# Fitting an antibody to a STAS domain

A tyrosine, able both to stack against nonpolar groups and to form hydrogen bonds, sits among leucines on the helical face of a STAS domain-containing protein from Polaromonas sp. The binder is an antibody Fv. All structures and binding effects here are computed, not measured.

Target: MTEAMTNAAPEALIFPDTVTHNEASGCLDLLRSGAQSWQGNDVRIDASALNKFDSSALAVLLQIKREVQSLGKNLTILGLPKQLQELANLYGIQSVLEN

Starting antibody: VH: QVQLVQSGAEVKKPGSSVKVSCKASGGSISDLDISWVRQAPGQGLEWMGWIFTLLGLTNYAQKFQGRVIITADESSNTAYMELNSLKSEDTAVYYCAKELHEEVDDGGSLPGLGLDIWGQGTMVTVSS VL: DIVLTQTPLSLPVSLGDQASISCRSSQSLLNSNGENLLHWYLQKPGQSPKLLIYKASERASGVPDRFSGSGSGTDFTLKISRVEAEDLGVYFCSQIRVGAIMTFGAGTKLELK

In silico complex, binder last:
């Protein structure tokens, strides 16, 4: 079980500190499991630990947003690094990641 | 090293469509962000749109919205640009090009740093 | 859309001359890292464009050191210290900063007098 799956005390799922194309599938699986078992309608993901990434991190965030919405829940993403927000803006998807 | 090889020249009638292919080698198309840029004879470069291939996300220049469809096919390692309702003004060389990416880490550069690898271009001529 | 204005549109030179090409952006091209997302391309006659300079000042692989880029924010310059025959062609600046919309300058043709 990854750190995102051990969030019983914290009120957020933890986005890993490294998400490139090598880690993207595993990160998505982790967040998917956490979202499916999440108690309540407002899933929260804390991305403040993320410090190494490529565009795959955006792909993961977009996909988990779709999956959370398909569960009838809302997603809030906390602590996005400034560089990831710039990357989202570059791809024209910053508003999609905002609540 | 990634290379992009485009389909051959085409002659089209007004009102028809064209679909230009862009095959990647030396890397997977799913790892690339591909832009399409055209150049009419004697003119400058005009960006048409791009595809973020991992998720199939596209963004198009407003001028081409509704007429252009950009896709990628992982199984053939090929990106495509389809332009519909062709007019004589669409006569141009069409290029695919990939964006230069660097990983972002503590203090690293942001990705999307220009178009570093270009296909050879595909001449599309639209005439009666 | 961000407008890139290049000057001059045509630059006649003799081989061995210094050359200077300007690109002005309608908005700042600085990112949150302090990097300028302004890129330069050379298109030689009959060829695809080739990336020359990225992030305003970084030479792409294989680009000779007689090419240099400078500037920040809205005003950018490409310089060629000694023009060679292989440098002739059209120079374009480009940006992709807001909303994933790329734009190009109109081009500067470097040609022999």
């Amino acid at each position: 079980m990854t750190e995102a799956m051990t969030n019983a005390a914290p009120e957020a799922l933890i986005f890993p500190d490294t998400v490139t194309h090598n880690e993207a599938s595993g990160c998505l699986d982790l967040l998917r499991s956490g979202a499916q078992s999440w108690q309540g309608n407002d899933v929260r993901i804390d991305a403040s630990a993320l410090n190494k990434f490529d565009s795959s991190a955006l792909a993961v965030l977009l996909q988990i947003k779709r999956e959370v919405q398909s569960l009838g829940k809302n997603l809030t993403i906390l602590g996005l690094p400034k560089q990831l927000q710039e990357l989202a803006n570059l791809y024209g998807i910053q508003s999609v990641l905002e609540n | 090293q990634v290379q992009l090889v485009q389909s051959g020249a085409e002659v089209k009638k007004p009102g028809s469509s064209v679909k230009v292919s862009c095959k990647a080698s030396g890397g997977s198309i799913s790892d690339l962000d591909i832009s399409w840029v055209r150049q009419a004879p004697g003119q400058g470069l005009e960006w048409m749109g791009w595809i973020f291939t991992l998720l199939g996300l596209t963004n198009y220049a407003q001028k081409f919205q509704g007429r252009v469809i950009i896709t990628a096919d992982e199984s053939s390692n090929t990106a495509y640009m389809e332009l519909n309702s062709l007019k004589s003004e669409d006569t141009a060389v069409y290029y695919c090009a990939k964006e230069l990416h660097e990983e972002v880490d503590d203090g690293g550069s942001l990705p999307g740093l220009g178009l570093d690898i270009w296909g050879q271009g595909t001449m599309v001529t639209v005439s009666s | 859309d961000i407008v890139l204005t290049q000057t001059p549109l045509s630059l006649p030179v003799s081989l061995g001359d210094q050359a200077s090409i300007s690109c002005r952006s309608s908005q700042s091209l600085l990112n949150s890292n302090g990097e300028n997302l302004l890129h330069w391309y050379l298109q030689k006659p009959g060829q695809s464009p080739k990336l020359l300079i990225y992030k305003a000042s970084e030479r792409a692989s294989g680009v000779p050191d007689r090419f240099s880029g400078s500037g920040s924010g809205t005003d950018f310059t490409l310089k060629i210290s000694r023009v060679e025959a292989e440098d002739l062609g059209v120079y374009f600046c480009s940006q992709i900063r807001v909303g994933a919309i790329m734009t190009f300058g109109a081009g500067t043709k470097l040609e022999l007098k």

Antibody residues are marked HC (heavy chain) or LC (light chain) and numbered sequentially along each chain. Unmarked residues, such as that tyrosine, Tyr91, belong to the target. Each candidate is compared with the parent sequence, the best design so far.

## 1. What does HC D33P do in CDR-H1?

Result: The candidate is a far better predicted binder and becomes the parent sequence. HC Asp33 hydrogen-bonds to Tyr91 and rests against it, while proline keeps only the packing. HC Glu99 takes over the hydrogen bond, HC His101 bonds to Asp54, and HC Leu57 reaches Ile93, though HC Leu54 leaves Ser56. A rigid, uncharged ring probably suits this largely nonpolar patch better than a carboxylate.

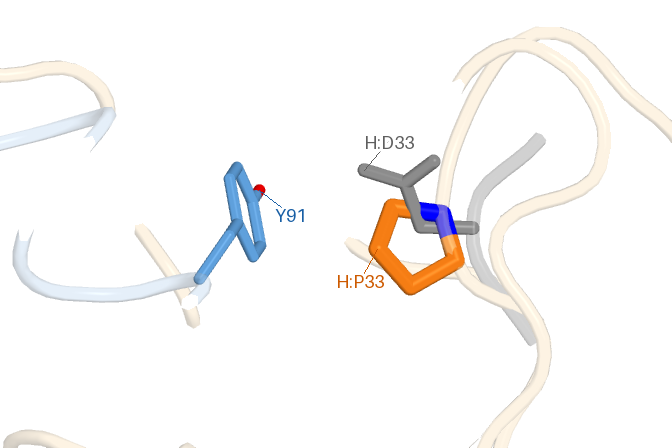
HC D33P beside Tyr91, with the old side chain gray, the new one orange and target residues blue. Here and below, any dashes link polar atoms that lie close in one sampled model; a bond that most other predictions lack is treated as absent in the text.

## 2. How does HC L32F + LC S32M fare?

Result: Predicted binding is about the same, so the parent sequence stays. In CDR-H1, HC Leu32 only grazes Ser55, and phenylalanine finds no lasting contact. In CDR-L1, methionine trades serine's hydrogen bond to Glu86 for packing against Gln85 and Glu86, possibly an even exchange.

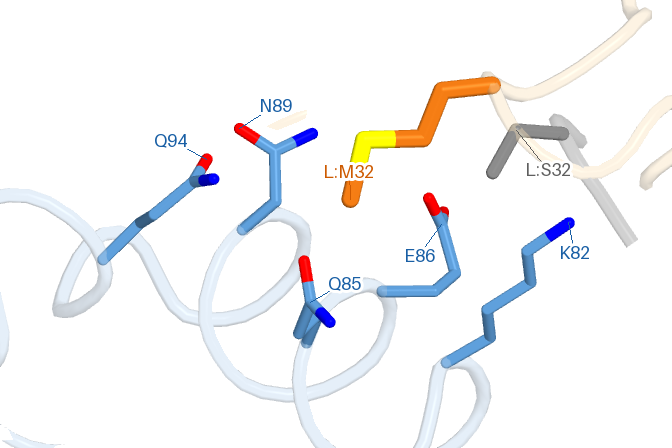
LC S32M near Gln85 and Glu86.

## 3. What happens with LC V98Y in CDR-L3?

Result: This is an equally good predicted binder, and the edit is dropped. Valine just brushes Asn89 and Leu90, and tyrosine holds no steady contact, so its extra surface apparently goes unused.

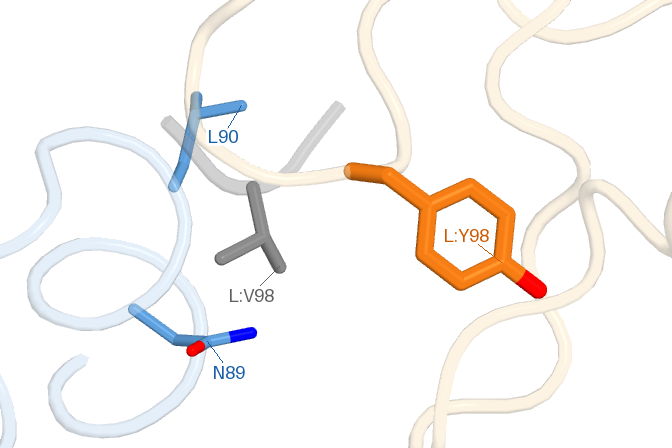
LC V98Y near Asn89 and Leu90.

## 4. What comes of HC V104E + LC I96L?

Result: The prediction hardly moves, and neither edit is kept. In CDR-H3, glutamate loses valine's packing on Phe53 and Gln83 but retains the backbone hydrogen bond with Phe53, which needs no particular side chain. In CDR-L3, leucine lies against Leu90 just as isoleucine does.

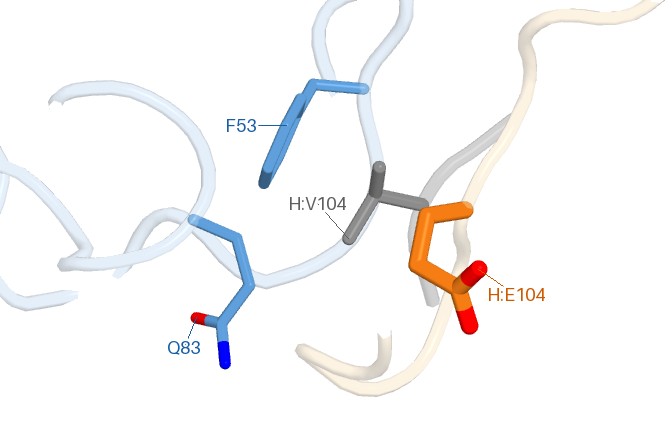
HC V104E with Phe53 and Gln83.

## 5. How does HC G108S in CDR-H3 compare?

Result: Serine gives a better predicted binder and joins the parent sequence. Glycine's backbone hydrogen bond to Gln83 gives way to packing on Phe53 and a bond to its backbone. HC Ser109 and HC Leu110 also engage Phe53, while the HC Glu103 salt bridge with Lys52 and the HC His101 bond to Asp54 disappear. Settling the loop against Phe53 seems to outweigh those losses.

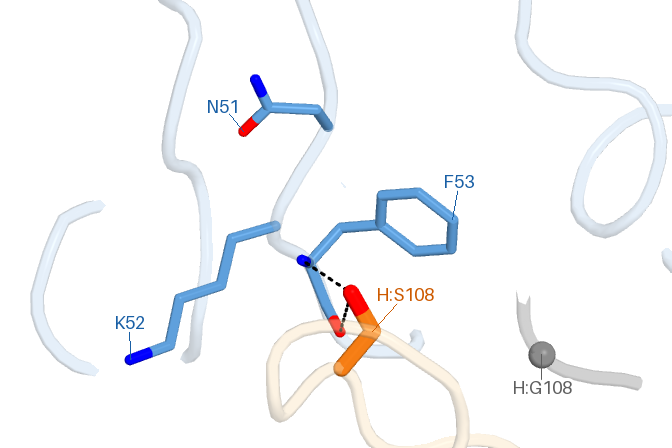
HC G108S near Asn51, Lys52 and Phe53, with the old binder laid onto the new pose.

## 6. What about HC S108A at the same position?

Result: Alanine makes neither a better nor a poorer predicted binder, so serine stays. The hydrogen bond to the Phe53 backbone goes, but the packing remains. Serine's advantage over glycine therefore probably comes from having a small side chain, which adds contact and restrains the loop, more than from its hydroxyl.

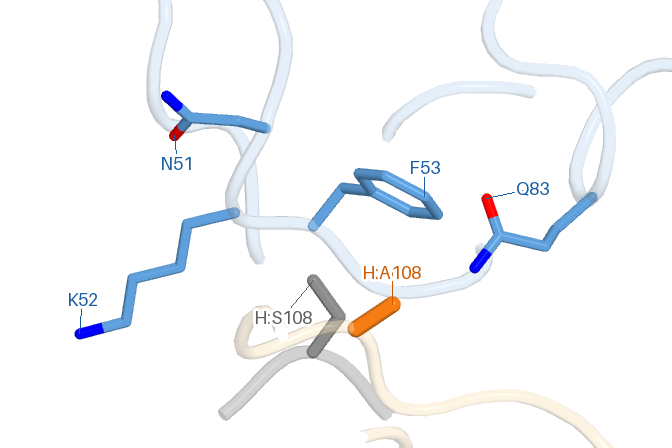
HC S108A near Phe53 and Gln83.

## 7. What does HC W50G + HC L55R do in CDR-H2?

Result: The pair yields a far poorer predicted binder and is discarded. In the parent sequence, HC Trp50 lies against Tyr91, and HC Leu55 against Leu58, Ala59 and Leu62. The candidate cannot be placed reliably on the target, so its contacts are unknown. Removing a large ring or bringing charge to a nonpolar patch could each be responsible.

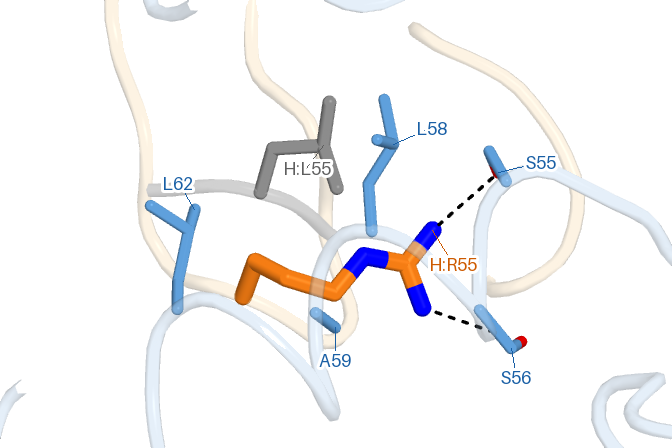
HC L55R with Leu58, Ala59 and Leu62.

## 8. How does HC P33W + HC P111Y turn out?

Result: This candidate is a much poorer predicted binder, and both prolines stay. Tryptophan touches Leu87 as well as Tyr91, and tyrosine in CDR-H3 keeps proline's contact with Leu87. However, the antibody shifts, losing contacts with Leu58, Ile93 and the Phe53 backbone. The added bulk may displace it, though neither edit can be singled out.

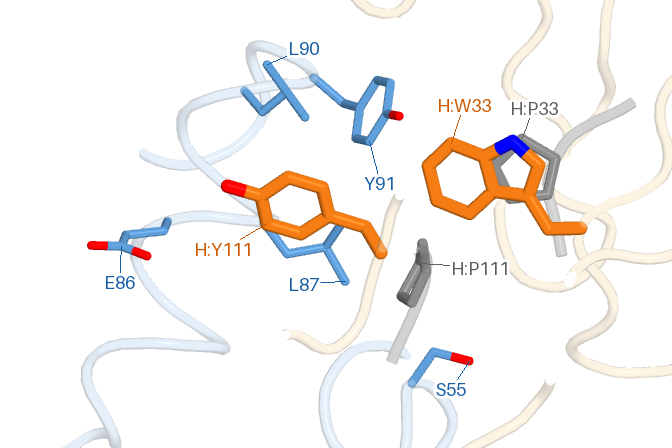
HC P33W + HC P111Y around Leu87 and Tyr91.

## 9. What follows from HC L55W + HC S108W?

Result: Two tryptophans make a far poorer predicted binder, and neither is kept. HC Trp55 retains leucine's partners and spreads to Ser55, Leu87, Tyr91 and Ile93, while HC Trp108 abandons Phe53 for Asp54. HC Phe52 loses Tyr91, and HC Ser109 loses its bond with Phe53. One or both rings seem to win contacts at their neighbours' expense.

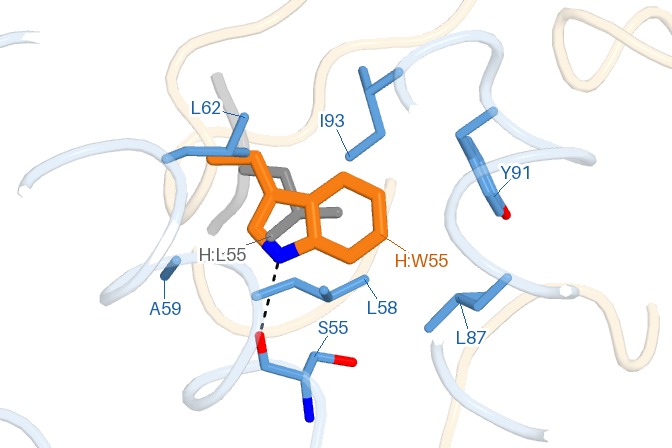
HC L55W among Leu58, Ala59, Leu62 and Tyr91.

## 10. What is the effect of HC P111I?

Result: A poorer predicted binder emerges, so proline remains. Isoleucine still meets Leu87, but HC Ser108, HC Ser109 and HC Leu110 all lose contacts with Phe53. Proline's constrained backbone probably holds this stretch of CDR-H3 in shape.

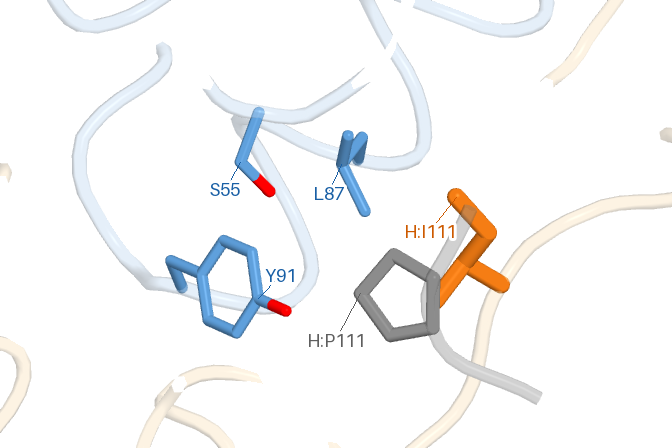
HC P111I near Leu87 and Tyr91.

## 11. And how does HC P111G fare?

Result: Glycine also gives a poorer predicted binder and is set aside. It only skims Leu87 and Leu90, and both serines again lose their hydrogen bonds with Phe53. A larger and a smaller replacement cause similar losses, which points to proline's geometry over its size.

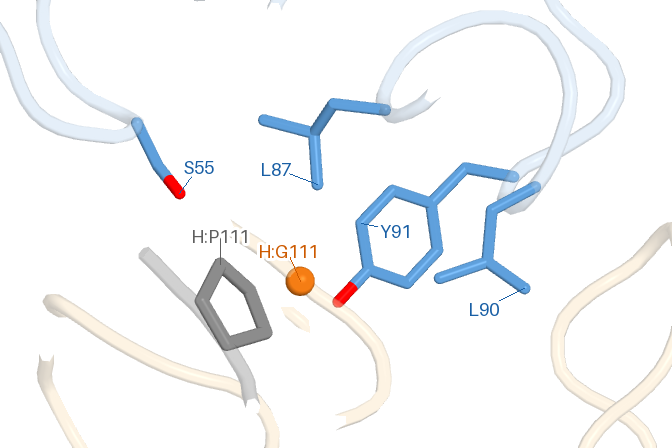
HC P111G near Leu87 and Leu90.

## 12. What happens with HC E99T + LC G99T?

Result: The candidate is a better predicted binder, and both edits enter the parent sequence. In CDR-H3, threonine gives up glutamate's hydrogen bond to Tyr91 and scarcely reaches it. In CDR-L3, threonine preserves glycine's backbone bond with Leu90. The contacts do not explain the gain. Removing a charge near Tyr91 or stiffening CDR-L3 might, but the edits are not tested separately.

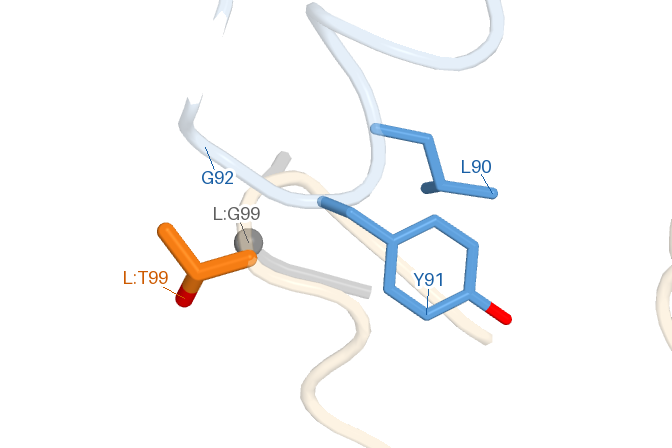
LC G99T beside Leu90, Tyr91 and Gly92.

## 13. What does HC F52R do in CDR-H2?

Result: Arginine makes a far poorer predicted binder and is not adopted. Phenylalanine rests against Ser55 and Tyr91, whereas arginine hydrogen-bonds to both and packs only on Tyr91. The antibody shifts, pulling HC Leu55 from Leu62 and HC Ser108 from Phe53. The new bonds apparently cannot replace the fit of an uncharged ring.

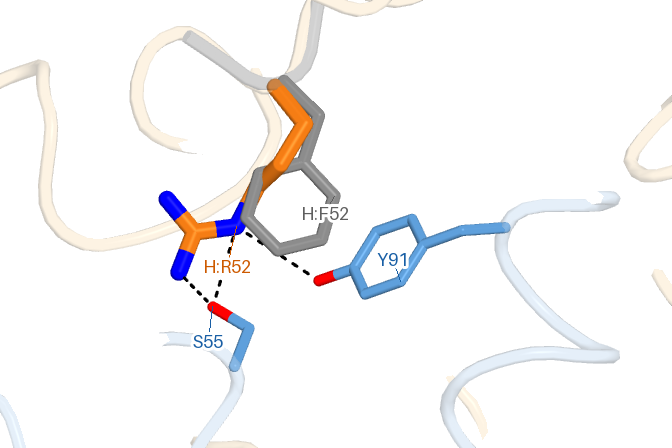
HC F52R with Ser55 and Tyr91.

## 14. How does HC S109N in CDR-H3 compare?

Result: It is a poorer predicted binder, so serine is retained. Both residues make the same backbone hydrogen bond with Phe53, leaving the decline unexplained by contacts.

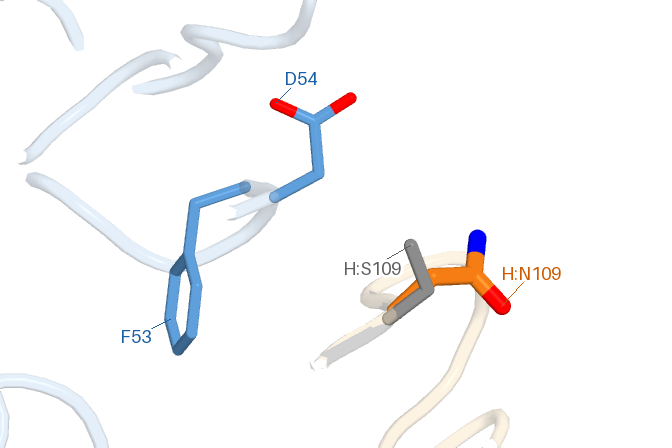
HC S109N beside Phe53 and Asp54.

## 15. What comes of HC D106S in CDR-H3?

Result: The candidate is a comparable predicted binder, and the parent sequence stands. Aspartate has only marginal contact with Asn51 and Lys52, and serine has none that persists. This charge seems to contribute little.

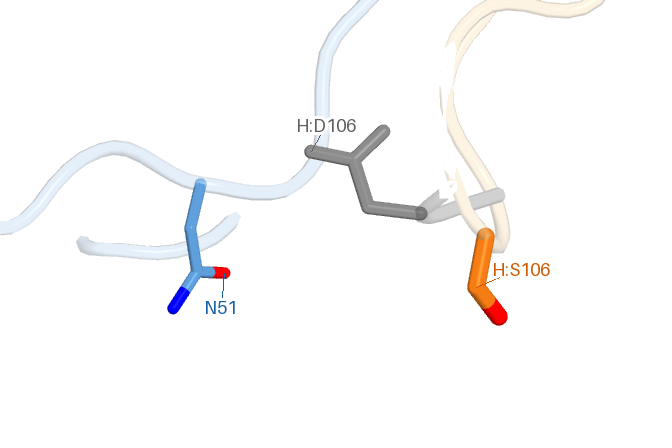
HC D106S near Asn51.

## 16. What is the effect of HC L55I?

Result: The isomer is a poorer predicted binder, and leucine stays. Isoleucine keeps Leu58, Ala59 and Leu62 and even adds Tyr91, so the contacts offer no explanation. Branching closer to the backbone may suit the CDR-H2 loop less well.

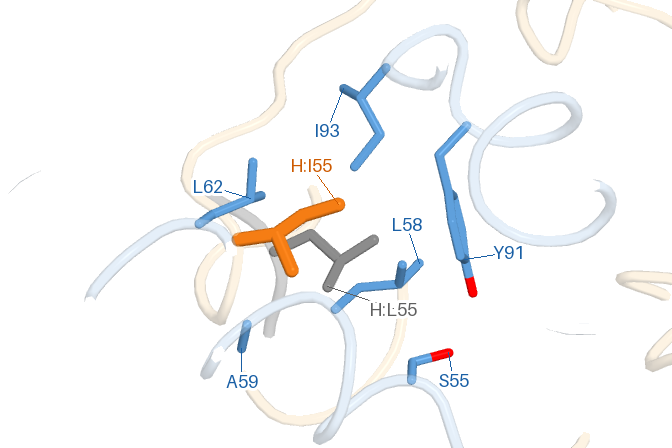
HC L55I among Leu58, Ala59, Leu62 and Tyr91.

## 17. How does HC W50V turn out?

Result: With valine the antibody is a much poorer predicted binder, so tryptophan remains. The shorter side chain loses hold of Tyr91, and a new contact there from HC Leu57 does not compensate. Being nonpolar seems insufficient without tryptophan's reach, and losing that ring may also have contributed in candidate 7.

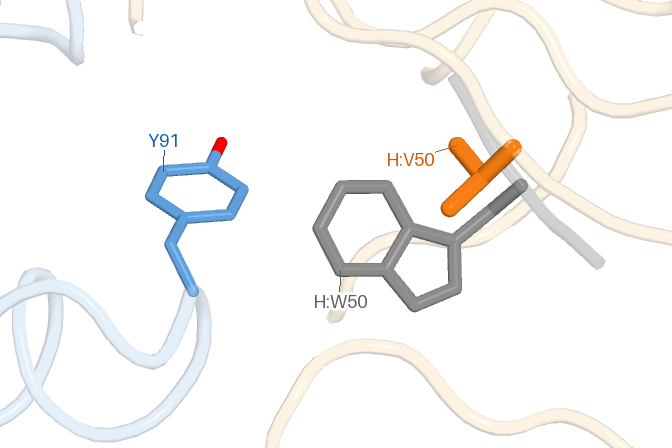
HC W50V near Tyr91.

## 18. What happens with LC I96E in CDR-L3?

Result: The edit produces a far poorer predicted binder and is dropped. Isoleucine sits against Leu90, which glutamate hardly reaches, and LC Thr99 loses its backbone bond with that residue. New CDR-L1 contacts with Lys82 and Glu86 do not make up for this. Since leucine is tolerated in candidate 4, the position probably needs a nonpolar side chain.

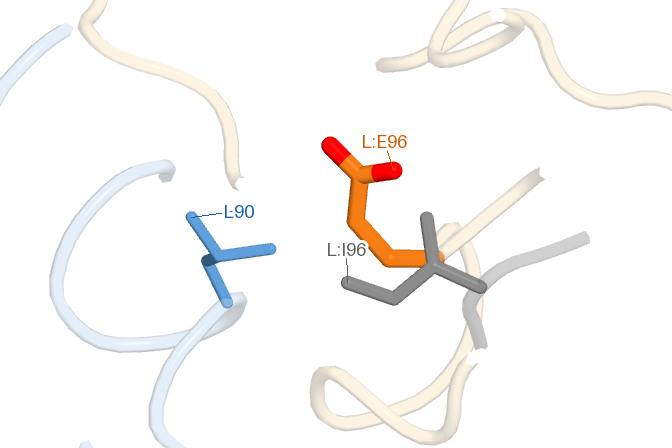
LC I96E beside Leu90.

## What does this target want from a binder?

The best design is candidate 12, carrying HC D33P + HC G108S + HC E99T + LC G99T. It is a far better predicted binder than the start, with a confidently modelled interface.

Final antibody: VH: QVQLVQSGAEVKKPGSSVKVSCKASGGSISDLPISWVRQAPGQGLEWMGWIFTLLGLTNYAQKFQGRVIITADESSNTAYMELNSLKSEDTAVYYCAKTLHEEVDDGSSLPGLGLDIWGQGTMVTVSS VL: DIVLTQTPLSLPVSLGDQASISCRSSQSLLNSNGENLLHWYLQKPGQSPKLLIYKASERASGVPDRFSGSGSGTDFTLKISRVEAEDLGVYFCSQIRVTAIMTFGAGTKLELK

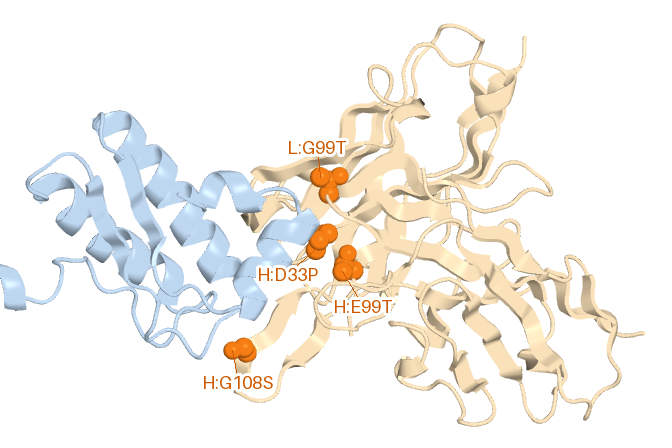
The final complex, with the target pale blue, the binder pale orange and side chains that differ from the start as orange spheres.

The predictions favor uncharged rings around Tyr91: HC Pro33, HC Trp50 and HC Phe52. They favor HC Leu55 against Leu58, Ala59 and Leu62, and isoleucine or leucine at LC 96 against Leu90, which also takes backbone hydrogen bonds from CDR-L3. The threonines at HC 99 and LC 99 are supported only as a pair.

At Phe53, the favored CDR-H3 has serine or alanine at HC 108, serine at HC 109, and HC Pro111 resting on Leu87. Peripheral positions such as LC 98 and HC 106 appear more tolerant.

The predictions argue against charge at HC 52 or LC 96, shrinking HC Trp50, replacing HC Pro111, and adding several bulky rings at once. Extra contacts or hydrogen bonds alone are a poor guide to predicted binding on this surface.